Engineer: The target is a UBP-type domain-containing protein from Bacteroidota: MNEVCQHIKDIKEIKLADELVCPECIKVGSDWVHLRTCQTCGITLCCDDSPLKHMTAHYHATSHPVITSAQPGEKWMWCYKDESFADYE

The starting design is an 88-residue minibinder: QLQPEEVQNGGFRLRIFRLTKAVIRRLRPEYYRRRRRVRRAAIRRLENPEIRRLFAILQQLARNRNMSRDEFAQFVWLIRRLERLLGL

Predicted complex (target, then binder):
């Protein structure tokens, strides 16, 4: 029996973005397409459709496994480590 | 068709799916067919601000021919949400 992603199950409260920007993109003058927020530390960084892919770089640097969308009205999560998606209501 | 596990977690309900590369490859044709149906219905309902906003995000995302797995998760979520709003 395959076990359901425990990293997602451990999320008890959703961390929301303070600002809808990618601060790493701002530092280097790059654009972003969509934004994600790390559910371990709360940082908001750009998605993999963006030129610099800062949230994936953050995952490789920190091993923080779960992100949510920071796009307004979207209610979903991604776990990099367990290759799992969730929506929430 | 995705087969989620449902979990109640504090103040919200989770539906959790594995989206490995193999699963995404298998689901891609289905979700592109569903996107076409959603597009046809949504363009008739753009006066609804939630439909308009989510559809704009879906259109921007659909331009990416090589979605990463979290982008495919976003794509799945958008289609499922718009289907509910459109009564599909």
């Amino acid at each position: 029996m395959n076990e359901v992603c425990q990293h997602i199950k451990d999320i008890k409260e959703i961390k929301l973005a303070d600002e809808l920007v990618c601060p790493e993109c701002i530092k280097v003058g790059s654009d972003w397409v969509h934004l994600r927020t790390c559910q371990t530390c709360g940082i908001t960084l750009c998605c993999d459709d963006s030129p610099l892919k800062h949230m994936t770089a953050h995952y490789h640097a920190t091993s923080h496994p779960v992100i949510t969308s920071a796009q307004p009205g979207e209610k979903w999560m991604w776990c990099y480590k367990d290759e799992s998606f969730a929506d929430y209501e | 068709q995705l087969q989620p596990e449902e979990v109640q977690n504090g103040g919200f309900r989770l539906r959790i799916f594995r989206l490995t590369k193999a699963v995404i490859r298998r689901l891609r044709p289905e979700y592109y067919r569903r996107r076409r149906r959603v597009r046809r219905a949504a363009i008739r309902r753009l006066e609804n601000p939630e439909i308009r906003r989510l559809f704009a995000i879906l259109q921007q995302l659909a331009r990416n021919r090589n979605m990463s797995r979290d982008e495919f998760a976003q794509f799945v979520w958008l289609i499922r949400r718009l289907e509910r709003l459109l009564g599909l």

How does it sit?

Analyst: Its second strand pairs with the target strand running from Glu83 to Glu89, while its third helix lies against target Trp76, Trp78 and Phe85. Every structure and outcome here is computed, not measured.

Engineer: Consider N9Q/Q74A. Binder Asn9 hydrogen-bonds to target Lys9, Ile11 and Lys12, and binder Gln74 to target His34, Arg36 and Glu74. Does this raise, lower or preserve binding?

Analyst: It lowers predicted binding. Gln9 loses the bond to target Ile11, and Ala74 only touches target Trp76. Lost hydrogen bonds probably matter, though either mutation could be responsible.

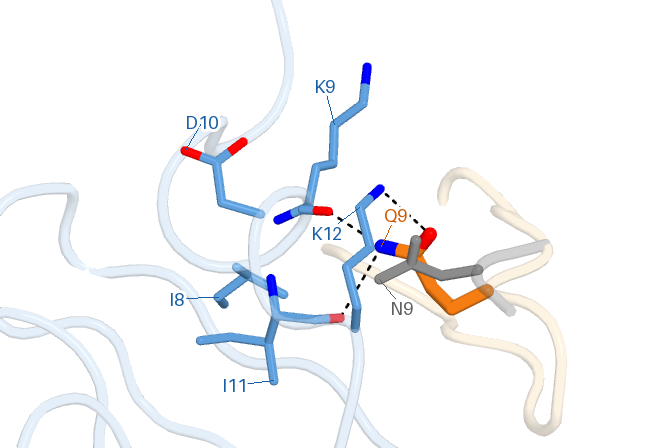
N9Q near target Lys9, Ile11 and Lys12, with the old side chain gray, the new one orange and target residues blue. Each close-up shows one of several predicted models, with close polar atoms joined by dashes; the text counts only contacts that most of the models share.

Engineer: Binder Trp77 rests against target Glu74, Lys75, Trp76 and Phe85, and hydrogen-bonds to the Lys75 backbone. How would you describe the impact of W77V?

Analyst: Strongly negative, most likely, and no reliable pose emerges. Valine presumably cannot replace the indole's broad surface or hydrogen bond.

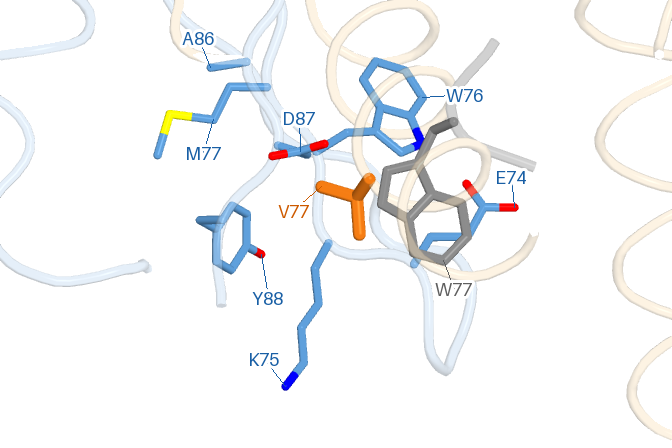
W77V overlaid on the parent pose, near target Glu74, Lys75 and Trp76.

Engineer: Binder Arg15 pairs backbones with target Asp87 and forms a salt bridge to it. Will R15Y let the binder engage more strongly?

Analyst: No, far less strongly in the prediction. Its placement becomes uncertain, perhaps because tyrosine cannot supply the positive charge.

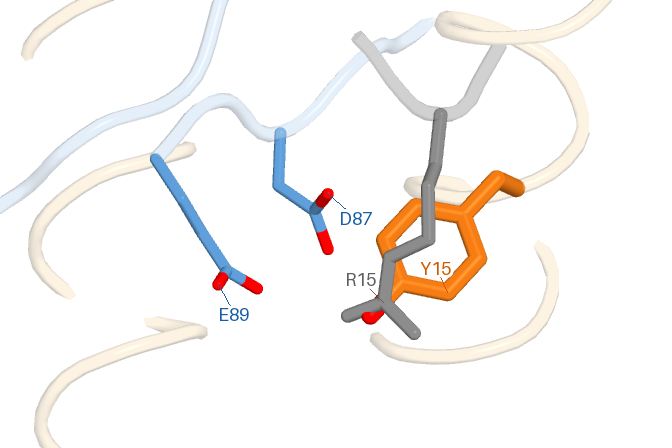
R15Y overlaid on the parent pose, near target Asp87 and Glu89.

Engineer: Does R15V, replacing that same partner of target Asp87, damage the interface?

Analyst: Yes, binding likely suffers badly, again without a dependable pose. Valine suits strands, so the arginine side chain seems to matter beyond backbone pairing.

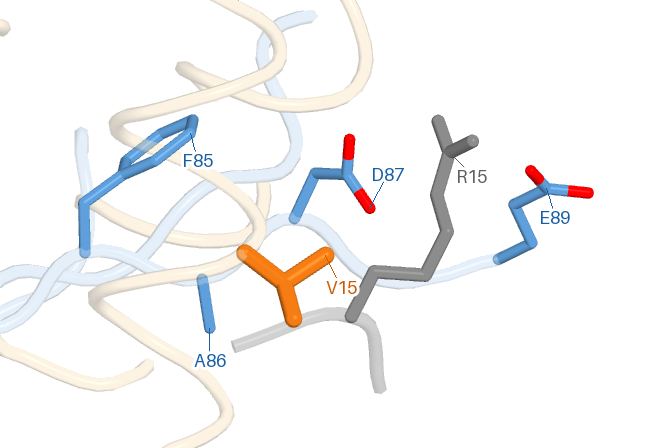
R15V overlaid on the parent pose, near target Phe85, Asp87 and Glu89.

Engineer: Binder Ile16 touches target Val4, Ile8 and Ala86; binder Arg69 bridges to target Glu83; binder Glu71 meets target Asp48 and Asp49; binder Trp77 covers target Trp76. Does I16L/R69M/E71Y/W77F lose or gain affinity?

Analyst: It loses much of its predicted affinity. With no trustworthy structure, I cannot divide the blame among the mutations.

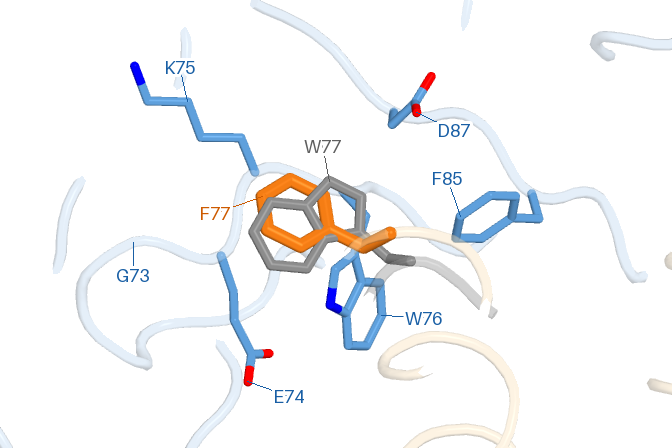
W77F near target Lys75, Trp76 and Phe85.

Engineer: N9W/I16L changes the asparagine bonded to target Lys12 and the isoleucine against target Ile8. Does it bring stronger binding than the parent sequence?

Analyst: No, modelled binding weakens sharply, and the binder finds no clear seat. Tryptophan's bulk or leucine's different branching could each spoil the fit.

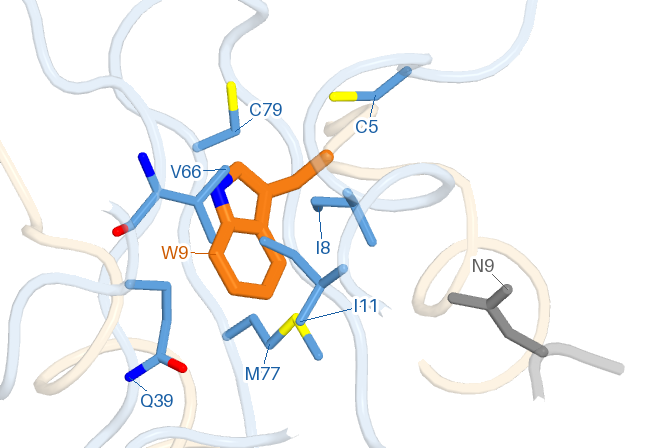
N9W overlaid on the parent pose, near target Ile8, Ile11 and Met77.

Engineer: Consider F17Y. Binder Phe17 pairs backbones with target Phe85 and leans on it. Does binding rise, fall or hold?

Analyst: It is predicted to rise, so F17Y joins the parent sequence. Tyr17 makes the same contacts, which leaves the gain unexplained.

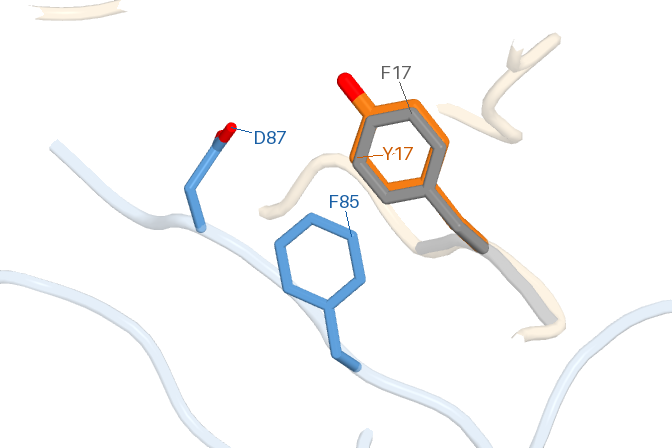
F17Y beside target Phe85 and Asp87.

Engineer: Binder Arg15 and Ile16 meet target Asp87 and Ala86, binder Leu19 lies on target Trp78 and Phe85, and binder Leu78 grazes target Glu74. What is the impact of R15H/I16L/L19K/L78H?

Analyst: Very negative, most likely, with no settled pose. Losing Arg15 fits the earlier results, but the other mutations may contribute.

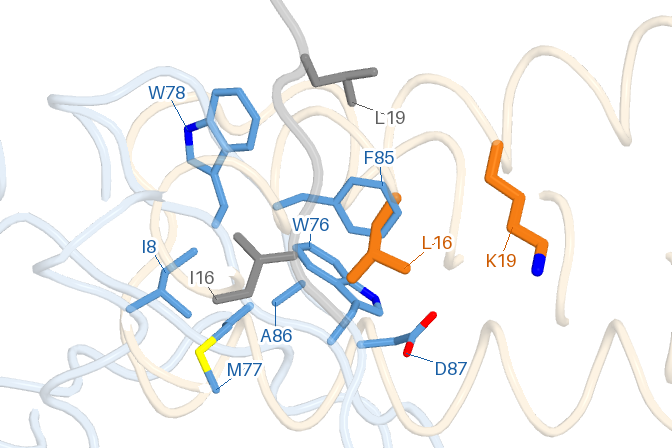
I16L and L19K overlaid on the parent pose, near target Ile8, Trp78 and Phe85.

Engineer: Binder Glu5, in the first strand, touches target Val4. Binder Ile57, in the second helix, skims target His34 and Glu74. Will E5Q/I57T engage more strongly?

Analyst: Yes, more strongly by prediction, and both carry forward. Gln5 keeps its contact, while Thr57 settles against target His34. That closer fit may help, as may shedding a negative charge against an acidic target.

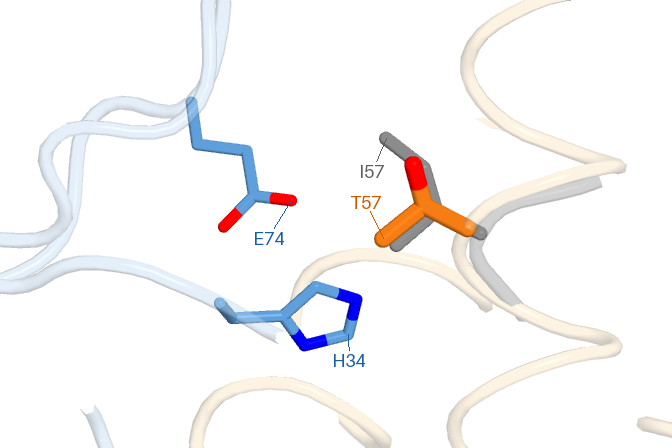
I57T beside target His34 and Glu74.

Engineer: Binder Asp70 bridges to target Arg36 and touches Trp76 and Trp78, but sits near the target's like-charged Asp48. Does D70P damage the interface?

Analyst: No, binding likely holds, and the parent sequence stays. Pro70 touches target Trp78, while binder Glu71 takes over the salt bridge, which may compensate.

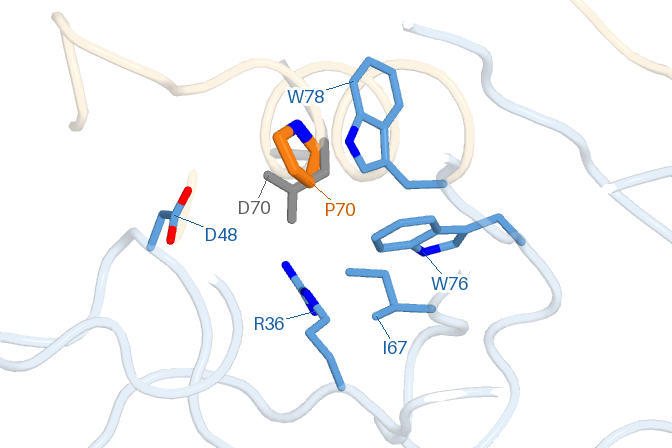
D70P near target Arg36, Asp48 and Trp78.

Engineer: W77I replaces the binder ring spanning target Glu74 to Trp76 and Phe85. Is affinity lost or gained?

Analyst: A large loss is predicted, with no credible placement. Isoleucine fares like valine, suggesting that hydrophobicity alone is insufficient here.

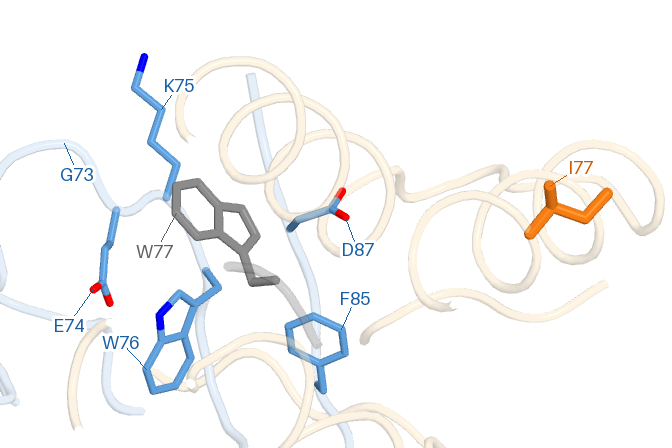
W77I overlaid on the parent pose, near target Lys75, Trp76 and Phe85.

Engineer: Binder Leu61, in the second helix, only brushes target His34. Does L61Y bring stronger binding?

Analyst: No, computed binding weakens greatly. Tyr61 hardly reaches target His34 and Asp49. Despite some new contacts elsewhere, binder Gln60 loses packing against target Val33 and His34, and binder Asn64 its bond to Asp49. The larger ring may displace its neighbours.

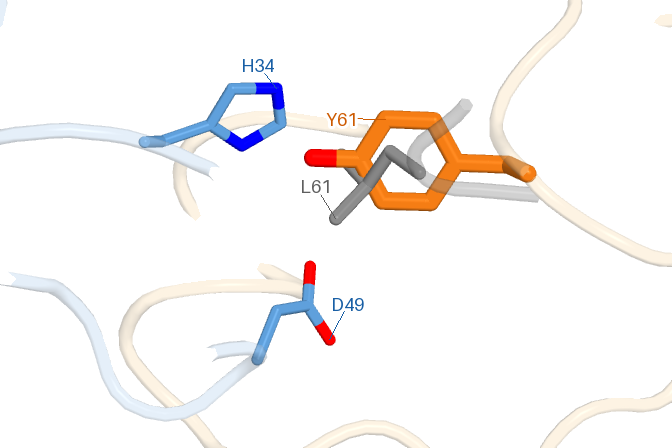
L61Y near target His34 and Asp49.

Engineer: Consider Q3H/R69P. Binder Gln3 has no lasting contact, while binder Arg69 touches target Trp78 and bridges to Glu83. Does this raise, lower or preserve binding?

Analyst: It lowers predicted binding steeply, leaving the pose unresolved. The lost salt bridge might contribute, but this step isolates neither mutation.

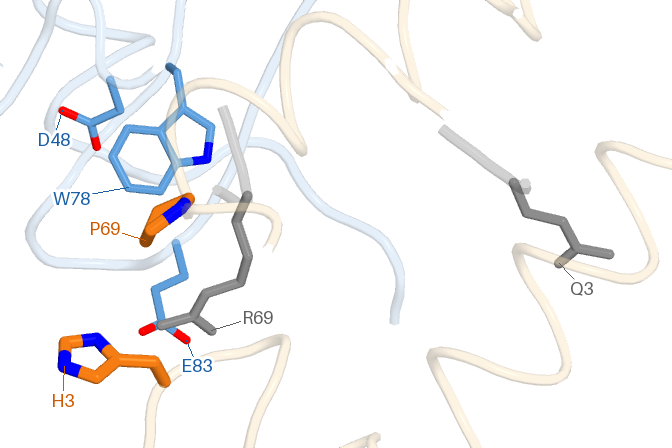
R69P and Q3H, with target Asp48, Trp78 and Glu83.

Engineer: In the binder's third helix, Val76 grazes target Phe85 and Leu78 now rests on target Glu74. How would you describe the impact of V76F/L78Y?

Analyst: Negligible, most likely, so neither is kept. Phe76 presses against target Phe85 and Tyr78 hydrogen-bonds to target Glu74. Binder Leu14, Arg53 and Thr57 lose contacts, possibly cancelling the gains.

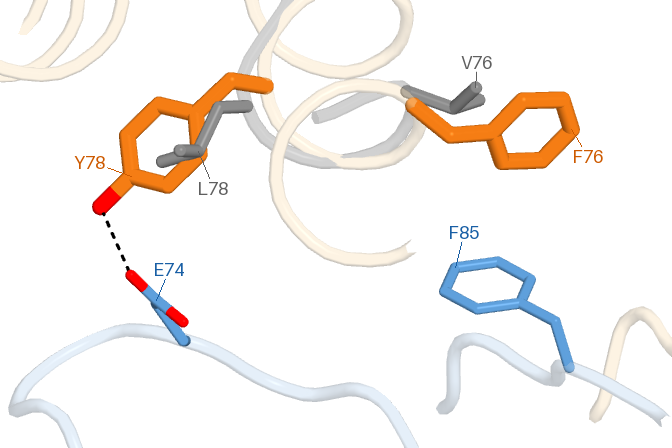
L78Y and V76F beside target Glu74 and Phe85.

Engineer: Binder Phe12, in the second strand, nestles against target Ile11, Lys12 and Ile14. Will F12Y engage more strongly?

Analyst: No, about as strongly in the model, so Phe12 stays. Tyrosine trades packing against target Ile11 for a bond to its backbone and reaches target Tyr88, apparently an even exchange.

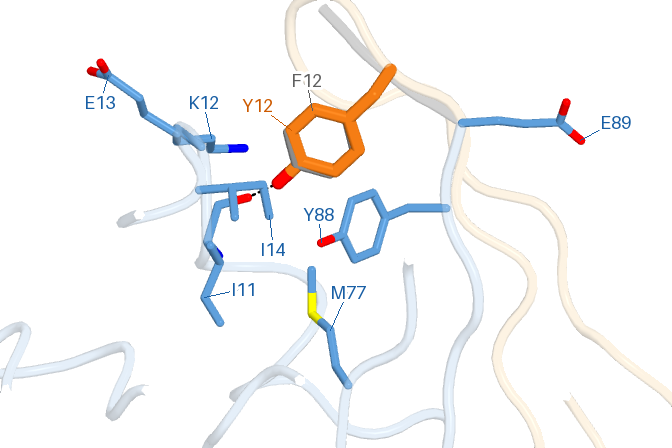
F12Y near target Ile11, Lys12, Ile14 and Tyr88.

Engineer: Binder Arg13 pairs backbones with target Glu89, and binder Leu19 covers target Trp78 and Phe85. Does R13H/L19K damage the interface?

Analyst: Yes, binding likely suffers severely, and no convincing pose remains. The mutations lie at opposite ends of the strand pairing, and either might loosen it.

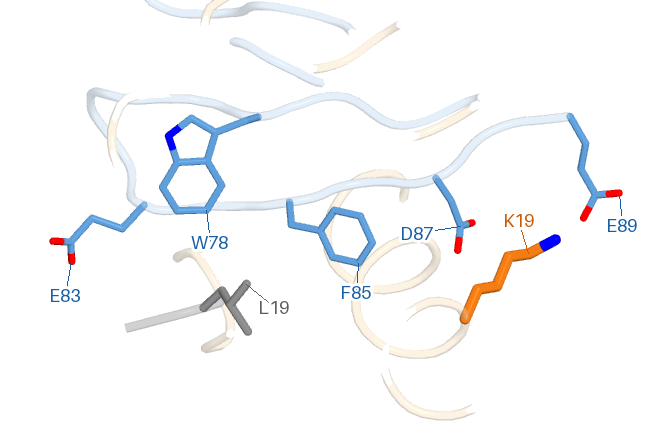
L19K overlaid on the parent pose, near target Trp78, Glu83 and Phe85.

Engineer: That loop leucine also pairs backbones with target Glu83. Does L19K alone lose or gain affinity?

Analyst: It loses predicted affinity. Lys19 ends up against target Glu3, Val4 and Asp82. The aromatic patch it leaves probably suits leucine better than a charged side chain.

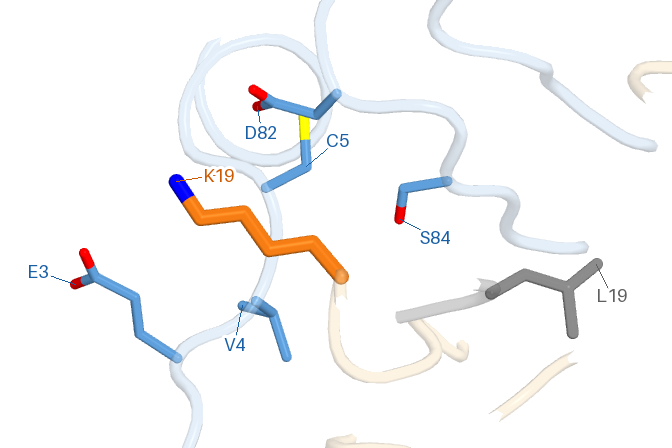
L19K near target Glu3, Val4 and Asp82, with the old binder overlaid on the new pose.

Engineer: Binder Leu54 has no stable contact, binder Arg69 and Asp70 bridge to target Glu83 and Arg36, and binder Glu71 lies against target Asp48 and Asp49. Does L54H/R69P/D70P/E71D bring stronger binding?

Analyst: Yes, stronger binding is predicted, and all four enter the parent sequence. His54 reaches target Gly73, both prolines touch target Trp78, and Asp71 bridges to target Arg36, though still near Asp48. Proline often suits a helix's first turn and may stiffen this one. Since D70P alone is neutral and R69P fares badly alongside Q3H, context seems to matter, and no single mutation earns the credit.

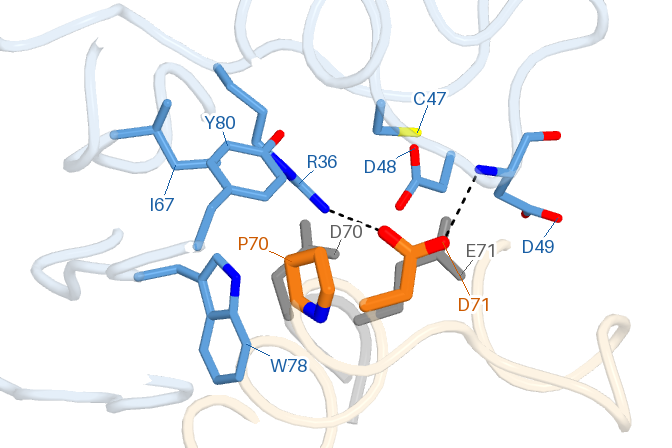
E71D and D70P near target Arg36, Asp48, Asp49 and Trp78.

Engineer: Consider F12L/L19F. Binder Phe12 now touches target Ile11, Lys12, Ile14, Met77 and Tyr88, and binder Leu19 still covers target Trp78 and Phe85. Does binding rise, fall or hold?

Analyst: Predicted binding falls sharply. The binder shifts, neither new residue holds a contact, and its first strand loses contacts too. Leucine may underfill one site, or phenylalanine crowd the other.

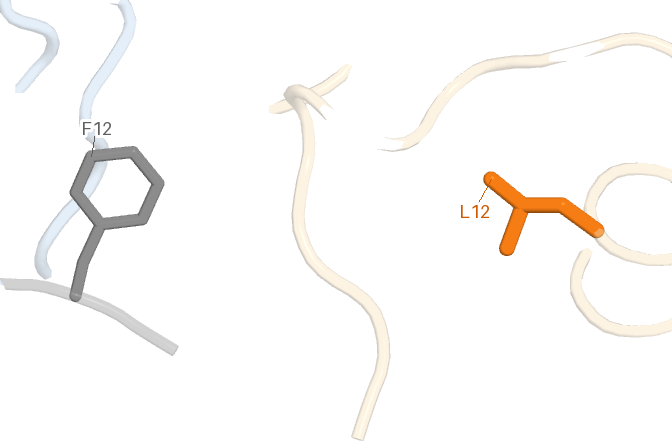
F12L with the old binder overlaid on the new pose and no target residue close enough to draw.

Engineer: Which design comes out best?

Analyst: The one carrying E5Q/F17Y/L54H/I57T/R69P/D70P/E71D. It has a confidently modelled interface and is predicted to bind far better than the start: QLQPQEVQNGGFRLRIYRLTKAVIRRLRPEYYRRRRRVRRAAIRRLENPEIRRHFATLQQLARNRNMSPPDFAQFVWLIRRLERLLGL

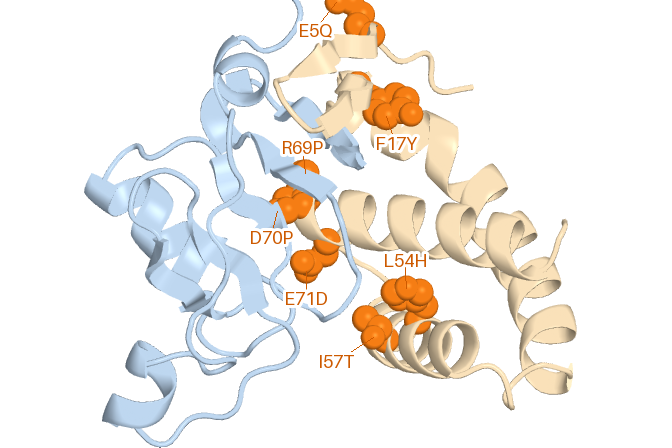
The final complex, with the target pale blue, the binder pale orange and side chains that differ from the start as orange spheres.

Engineer: What does this target want from a binder?

Analyst: The predictions favor a strand paired along target Glu83 to Glu89. On the binder, that means arginine at 15 facing target Asp87, tyrosine at 17, phenylalanine or tyrosine at 12, and leucine at 19 over target Trp78 and Phe85. Binder Leu14 and Ile16 add hydrophobic packing against target Ile8.

On the helical side, they favor tryptophan at binder position 77 and an acidic residue within reach of target Arg36. Prolines at 69 and 70 do well together with binder His54 and Asp71, and the best design keeps the hydrogen bonds of binder Asn9 and Gln74.

They argue against smaller aliphatic residues at 77, tyrosine or valine at 15, lysine at 19 and tyrosine at 61. I16L appears only in losing combinations, so it is suspect but unproven. Added contacts at 76 and 78 bring no predicted gain, so judge any new contact alongside what is lost elsewhere.